# Nanobody substitutions against a bacterial FkbM family methyltransferase

The nanobody covers a mostly helical surface on a bacterial FkbM family methyltransferase. This surface combines a largely hydrophobic stretch with a charged helical patch and part of an adjoining strand. Every structure and effect described here comes from prediction, with no binding measured.

Target sequence: MEVTSIDEFLQGKEVTFIKMDIEGAELEALKGAENTIKRYKPKLAICTYHKPMDIVNIPIYLKSIVPEYNIYLRHYSYGPLDTVCYAVYE

Starting nanobody: QVQLVESVGGLVQPGDSLRLSCAASGPDFSRYSMAWFRQVPGKEREFVSHISRGGSPLYADSVEGRFTISRDSAKRTVYLQMNTLAPEDTAAYYCAAIDIRRVGGRYLDPDYSWGQGTLVTVSS

Computed backbone of the complex, before any changes:
Amino acid sequence: MEVTSIDEFLQGKEVTFIKMDIEGAELEALKGAENTIKRYKPKLAICTYHKPMDIVNIPIYLKSIVPEYNIYLRHYSYGPLDTVCYAVYE
Amino acid sequence: QVQLVESVGGLVQPGDSLRLSCAASGPDFSRYSMAWFRQVPGKEREFVSHISRGGSPLYADSVEGRFTISRDSAKRTVYLQMNTLAPEDTAAYYCAAIDIRRVGGRYLDPDYSWGQGTLVTVSS
């Protein structure tokens, strides 16, 4: 089974929302969606707690490719560390 | 390569305010985003706040509304204004400079430079 990226899978199709909870692969998956994100600026909900620095690395990556994103971090009290990075284009 | 020096922290009472500063020396300050982290002994270093190269702030839930991050390019300094301090805010506070790296158009993992840390104690 071949590994593919969001950019390769979608091939330019529109997306309005992306949610990622993929066990530490979030930043790499976002890099594989860079063209889709730049083009469509979808709402993002990205888990940031699987790797030590993802809580910073994911927001700074997203702002570097879409400076217009409004970034929010929210912590949910009922799981292990459940911080989610939300990115919203107005 | 970039070197960071935090201001002296302090011992304060609950409800007090304190302003930390972090002065950068070395290469081009404008290429870095800046962050504050804190650490209670025996626990992992915790994200507090980040400010982008362009001045856009980001806050952890626990400090949003109470802390304000800002930067001054002329002074090569980042600040953390901490208001309404509580005993839970007691920690060693660390400044970080974060280099967003691209090579041949590819985004690499960010590179971090850290300050020495400064202790803030909020008495109970």

Numbering runs sequentially along each chain, without an antibody numbering scheme. In the starting design, framework residues F37, F47 and W114 cover the patch formed by target M53, I55 and V56. CDR2 reaches target P59, I60, I71 and L73, while CDR3 runs from target M53 across N57, I60 and Y61 to the charged K31 and E34. Each mutant is built on the current lead and compared with it, beginning with this design.

## Y107->K

Y107->K, in CDR3, is predicted to be harmful. The tyrosine lies against target K31 and Y61, and its backbone hydrogen-bonds to K31. The lysine mutant yields no reliable complex, possibly because it brings a positive charge next to K31.

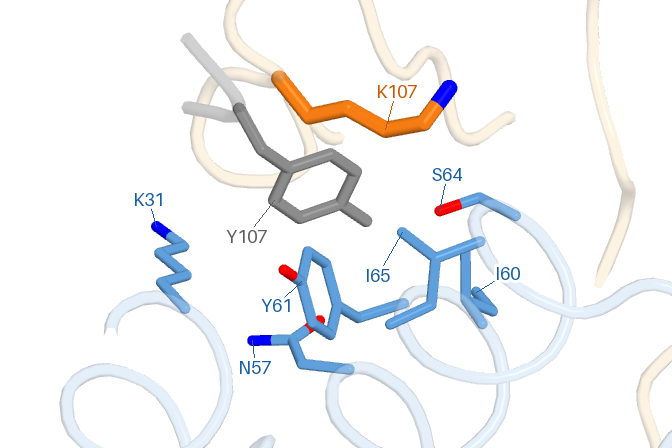
Y107->K near target K31 and Y61, with the old side chain in gray, the new one in orange and target residues in blue. Here and below, any dashes link polar atoms that lie close in one sampled model; the text follows the consensus of the predictions, so the two can differ.

## I100->W, Y107->W, P110->E and Y112->N

With I100->W, Y107->W, P110->E and Y112->N together in CDR3, predicted binding is weaker. The original residues cover target I60 (from I100), K31 and Y61 (from Y107), N57 and I60 (from P110), and M53, V56 and N57 (from Y112). The mutant cannot be placed with confidence, and the loss cannot be assigned to any one substitution.

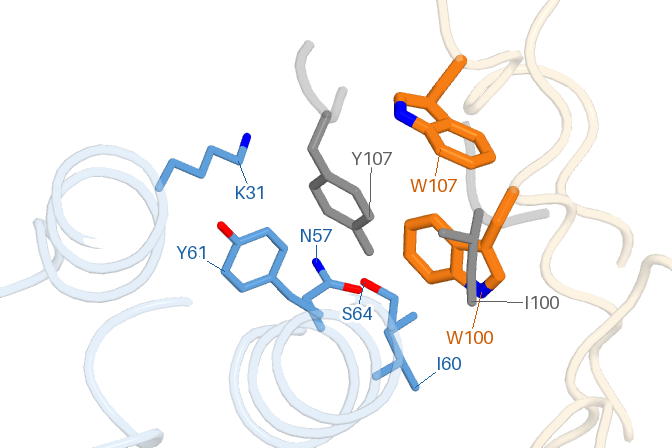
Y107->W and I100->W, overlaid on the parent's pose near target K31, I60 and Y61.

## S33->R, L58->R, I98->L and D109->E

The mutant carrying S33->R in CDR1, L58->R in CDR2, and I98->L and D109->E in CDR3 underperforms in silico. In the lead, S33 and I98 only graze target I60, L58 rests on target P59, I71 and L73, and D109 forms a salt bridge with target K31. No dependable pose emerges. Long, charged arginines may suit these hydrophobic surroundings poorly, though neither is tested alone.

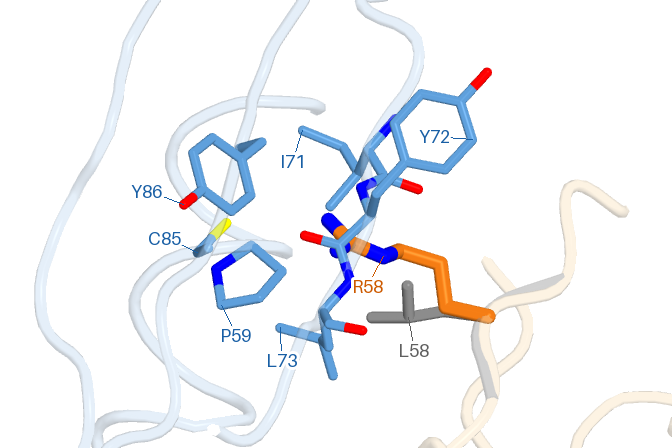
L58->R, overlaid on the parent's pose beside target P59, I71 and L73.

## Y107->A

Y107->A in CDR3 is predicted to be helpful, and this mutant becomes the current lead. Alanine keeps the backbone hydrogen bond to target K31 and still touches Y61, although the packing against K31 goes. Binder I98 now settles against target I60. The ring thus appears dispensable, and a small, neutral side chain may let the loop seat better without the charge that lysine introduces.

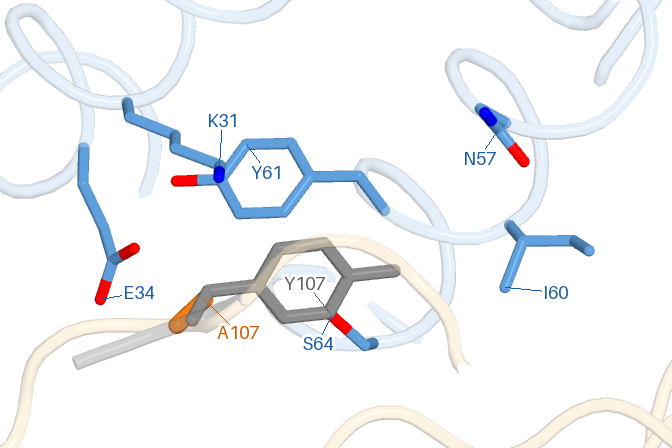
Y107->A beside target K31 and Y61.

## I98->W

Predicted affinity decreases sharply with I98->W in CDR3. The isoleucine sits against target I60, whereas the tryptophan mutant has no trustworthy binding arrangement. The indole is probably too large for the space.

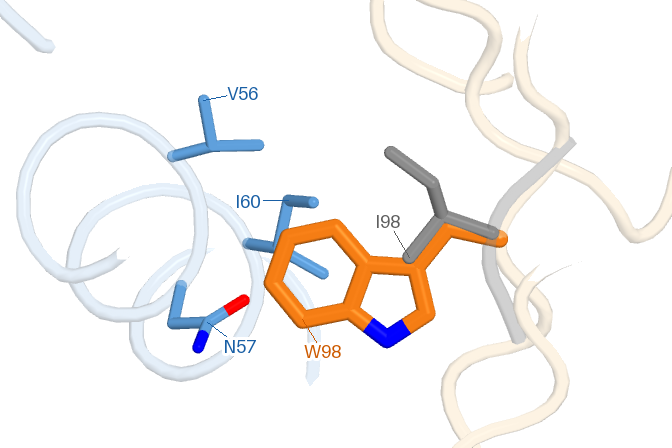
I98->W, overlaid on the parent's pose near target V56, N57 and I60.

## Y112->V

Y112->V, near the end of CDR3, scores far below the current lead. The tyrosine contacts target M53 and N57 and also hydrogen-bonds to N57. Valine has neither the reach nor a polar group for that role, which may be why the modelled complex becomes uncertain.

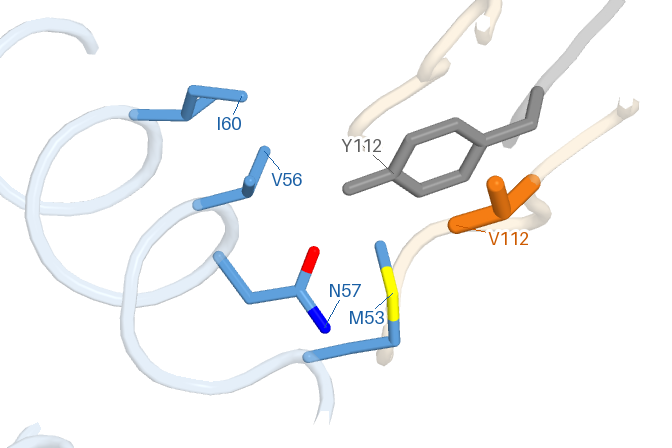
Y112->V facing target M53, V56 and N57.

## Y59->F

Y59->F in CDR2 is predicted to be harmless, with no real gain, so Y59 stays. Either ring only brushes target L73, suggesting that the hydroxyl contributes little to the interface.

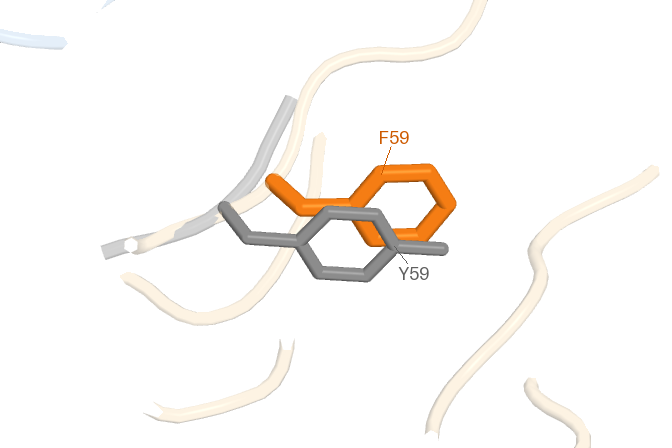
Y59->F, with no target residue close enough to be drawn.

## Y112->P

With Y112->P in CDR3, predicted binding is much weaker. Proline removes the ring that meets target M53 and N57, cannot reproduce the side-chain hydrogen bond, and restricts the backbone. As with valine, no convincing pose is found.

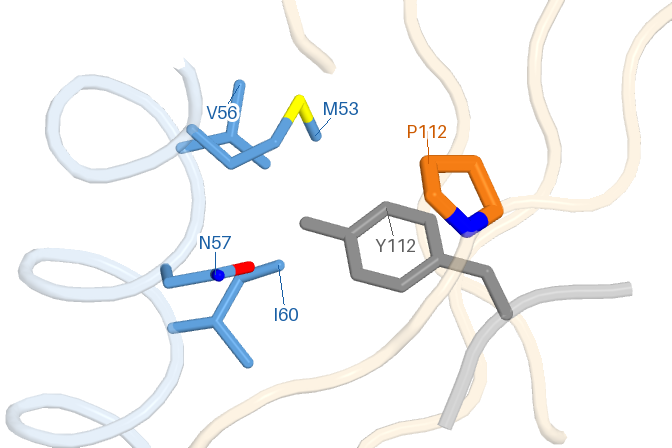
Y112->P near target M53, V56 and N57.

## L108->Q

L108->Q in CDR3 leaves predicted affinity essentially unchanged, and the lead keeps its leucine. Both residues make only glancing contact with target K31, so side-chain polarity seems to matter little here.

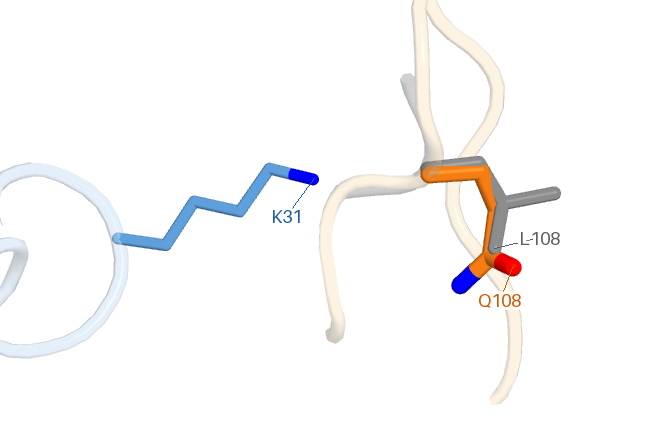
L108->Q next to target K31.

## I98->K, A107->V, D109->F and Y112->V

Combining I98->K, A107->V, D109->F and Y112->V in CDR3 is predicted to be very harmful. The mutant puts a charge where I98 meets target I60, enlarges the side chain beside target Y61, removes the salt bridge to target K31 and drops the tyrosine at target N57. Its placement is unreliable. Y112->V is very damaging by itself, so little can be learned about the others.

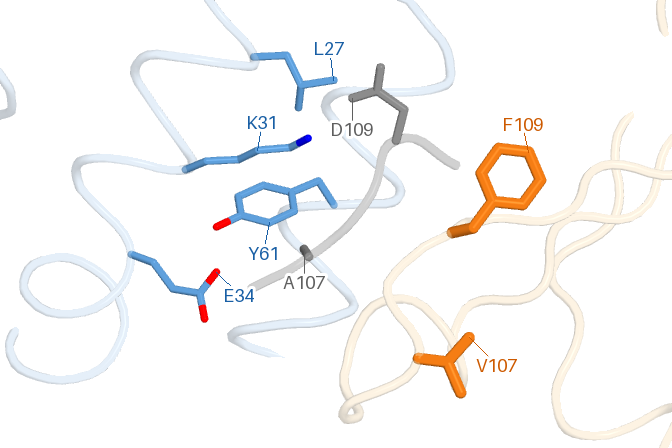
A107->V and D109->F, overlaid on the parent's pose near target L27, K31, E34 and Y61.

## S52->T, I100->L, R102->H and A107->Y

S52->T in CDR2, joined by I100->L, R102->H and A107->Y in CDR3, scores below the current lead. Several contacts grow: T52 meets target K63 more fully, Y107 reaches target S64 and I65, and binder F47 and L58 add packing on the target strand. However, L100 keeps target I60 but loses Y61, and H102 gives up the arginine's salt bridge to target E34. These losses, along with the reversal of the helpful Y107->A, may outweigh the added packing.

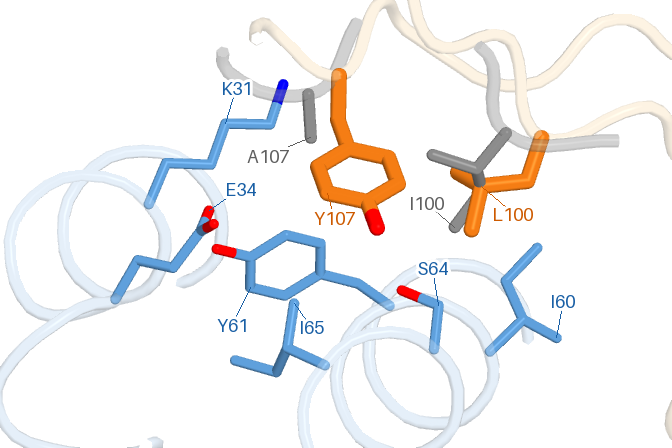
A107->Y and I100->L among target K31, I60, Y61, S64 and I65.

## Y112->I

Y112->I in CDR3 underperforms badly in silico. Isoleucine is larger than valine and could in principle pack on target M53, but it offers no hydrogen bond to N57, and the pose is again unresolved. Hydrophobicity alone appears insufficient here.

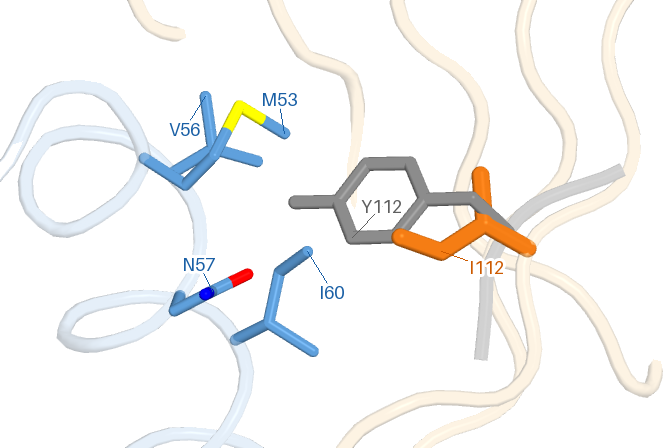
Y112->I, overlaid on the parent's pose near target M53, V56 and N57.

## H50->V, D99->L, I100->F and R101->E

With H50->V in CDR2 and D99->L, I100->F and R101->E in CDR3, predicted affinity increases greatly, and all four pass into the new lead. V50 keeps the histidine's contact with target I60 and adds V56, placing a nonpolar side chain on a nonpolar patch. F100 retains target I60 and Y61 and extends to N57. Positions 99 and 101 have no persistent target contact before or after.

Elsewhere, binder S33 packs against target I60, L58 against target I71, and S56 hydrogen-bonds to target K63. Better hydrophobic fit at 50 and 100 is a plausible explanation, but no mutant separates the four substitutions.

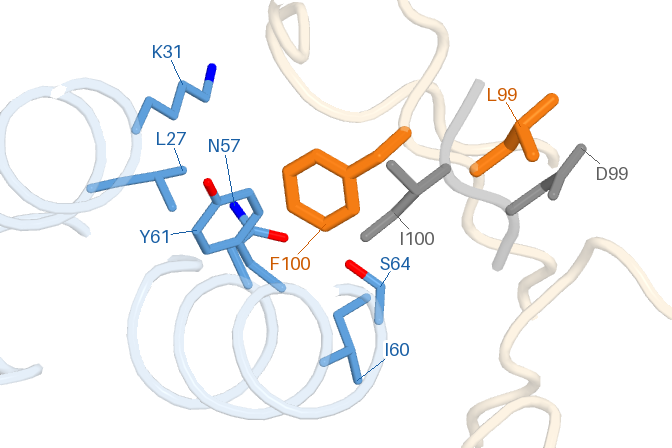
I100->F and D99->L, shown with target L27, K31, N57, I60 and Y61.

## S33->G

The CDR1 mutant S33->G outperforms the current lead in silico and replaces it. Serine presses on target I60, while glycine hardly reaches it, and binder I98 gains contact with target V56. Removing a polar side chain from this hydrophobic spot may let its neighbors fit more closely.

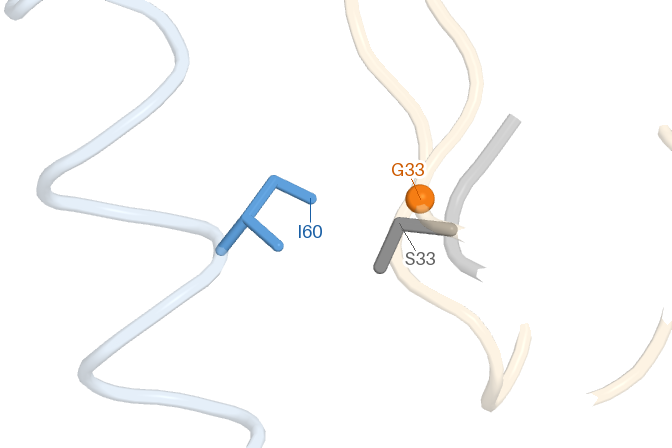
S33->G beside target I60.

## L58->P

Predicted binding becomes much weaker with L58->P in CDR2. Leucine spans target P59, I71, Y72 and L73, but proline retains only I71 and L73. The hydrogen bond from binder S56 to target K63 also disappears, suggesting that proline both covers less surface and disturbs the nearby backbone.

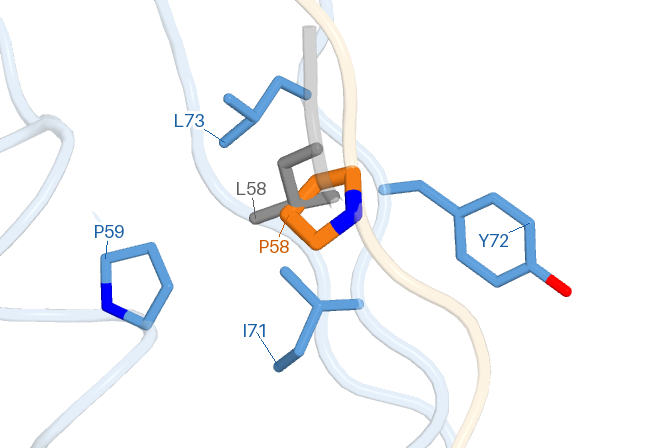
L58->P against target P59, I71, Y72 and L73.

## S52->D, F100->Y, R106->F and Y112->A

The combination of S52->D in CDR2 with F100->Y, R106->F and Y112->A in CDR3 scores far below the current lead. In the lead, S52 touches target K63, F100 nestles among target L27, K31, N57, I60 and Y61, and R106 forms a salt bridge with target E28. The mutant gives no credible pose. Losing Y112 could be enough to explain this, leaving the other effects unknown.

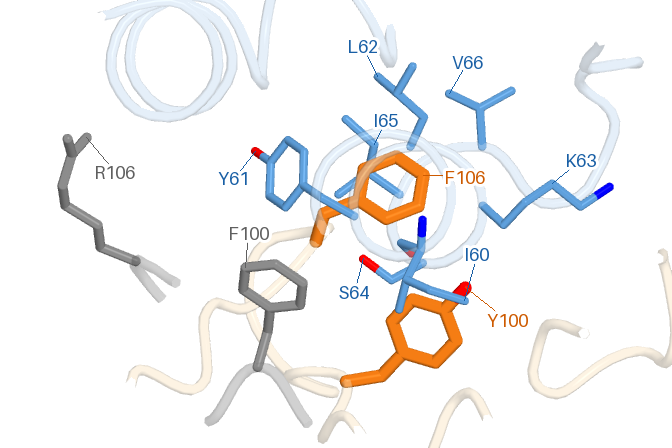
F100->Y and R106->F, overlaid on the parent's pose with target I60, Y61 and S64.

## P110->E

P110->E in CDR3 is predicted to be strongly harmful. Proline rests against target N57, and with glutamate the complex is no longer modelled with confidence. The substitution may loosen the loop while forcing a charge into a close-packed site.

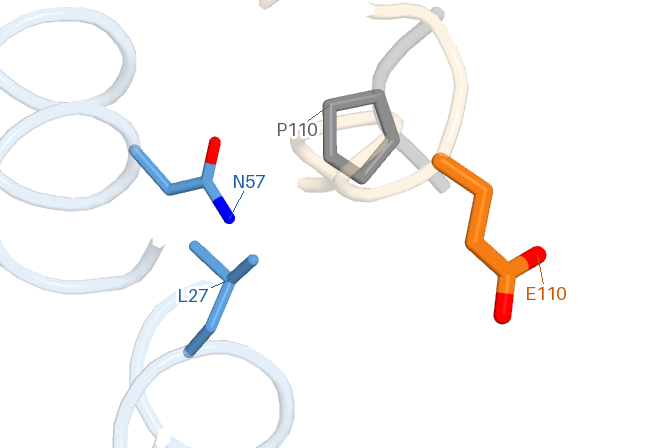
P110->E, overlaid on the parent's pose near target L27 and N57.

## The resulting design

The best design overall is the lead obtained with S33->G, which also carries H50->V, D99->L, I100->F, R101->E and Y107->A. It scores far above the starting nanobody, and its interface is predicted with confidence.

Final nanobody: QVQLVESVGGLVQPGDSLRLSCAASGPDFSRYGMAWFRQVPGKEREFVSVISRGGSPLYADSVEGRFTISRDSAKRTVYLQMNTLAPEDTAAYYCAAILFERVGGRALDPDYSWGQGTLVTVSS

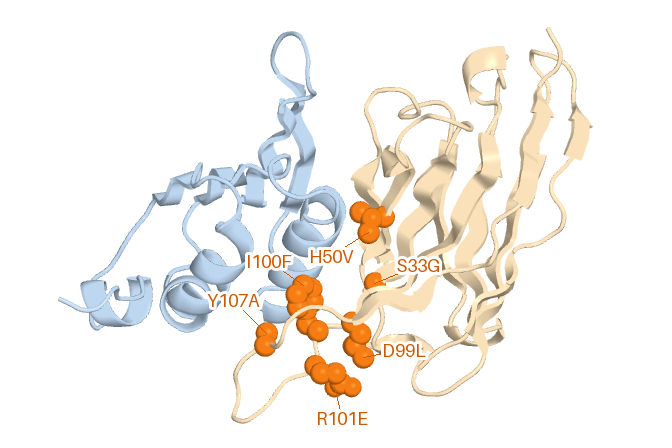
The whole final complex, with the target in pale blue, the binder in pale orange and side chains that differ from the start as orange spheres.

## What this target wants from a binder

The predictions favor close, nonpolar coverage of target M53, V56, I60 and Y61, extending to the strand at I71 to L73. Single substitutions give the clearest support for keeping Y112, with its ring on target M53 and hydrogen bond to N57, along with P110 against N57, L58 on the strand and the moderately sized I98. They also favor small residues at binder positions 33 and 107, with the backbone of 107 hydrogen-bonded to target K31.

V50 and F100 supply hydrophobic packing in the best design, although their benefit is seen only as part of a group. Framework F37, F47 and W114 cover the patch around target M53 and V56 and remain untested. On the charged helix, binder R102, R106 and D109 pair with target E34, E28 and K31, respectively, but none is changed alone, and D109 also lies near the like-charged E28. Binder positions 59 and 108 tolerate the substitutions tried.

The predictions argue against valine, isoleucine or proline at 112, tryptophan at 98, proline at 58, lysine at 107 and glutamate at 110.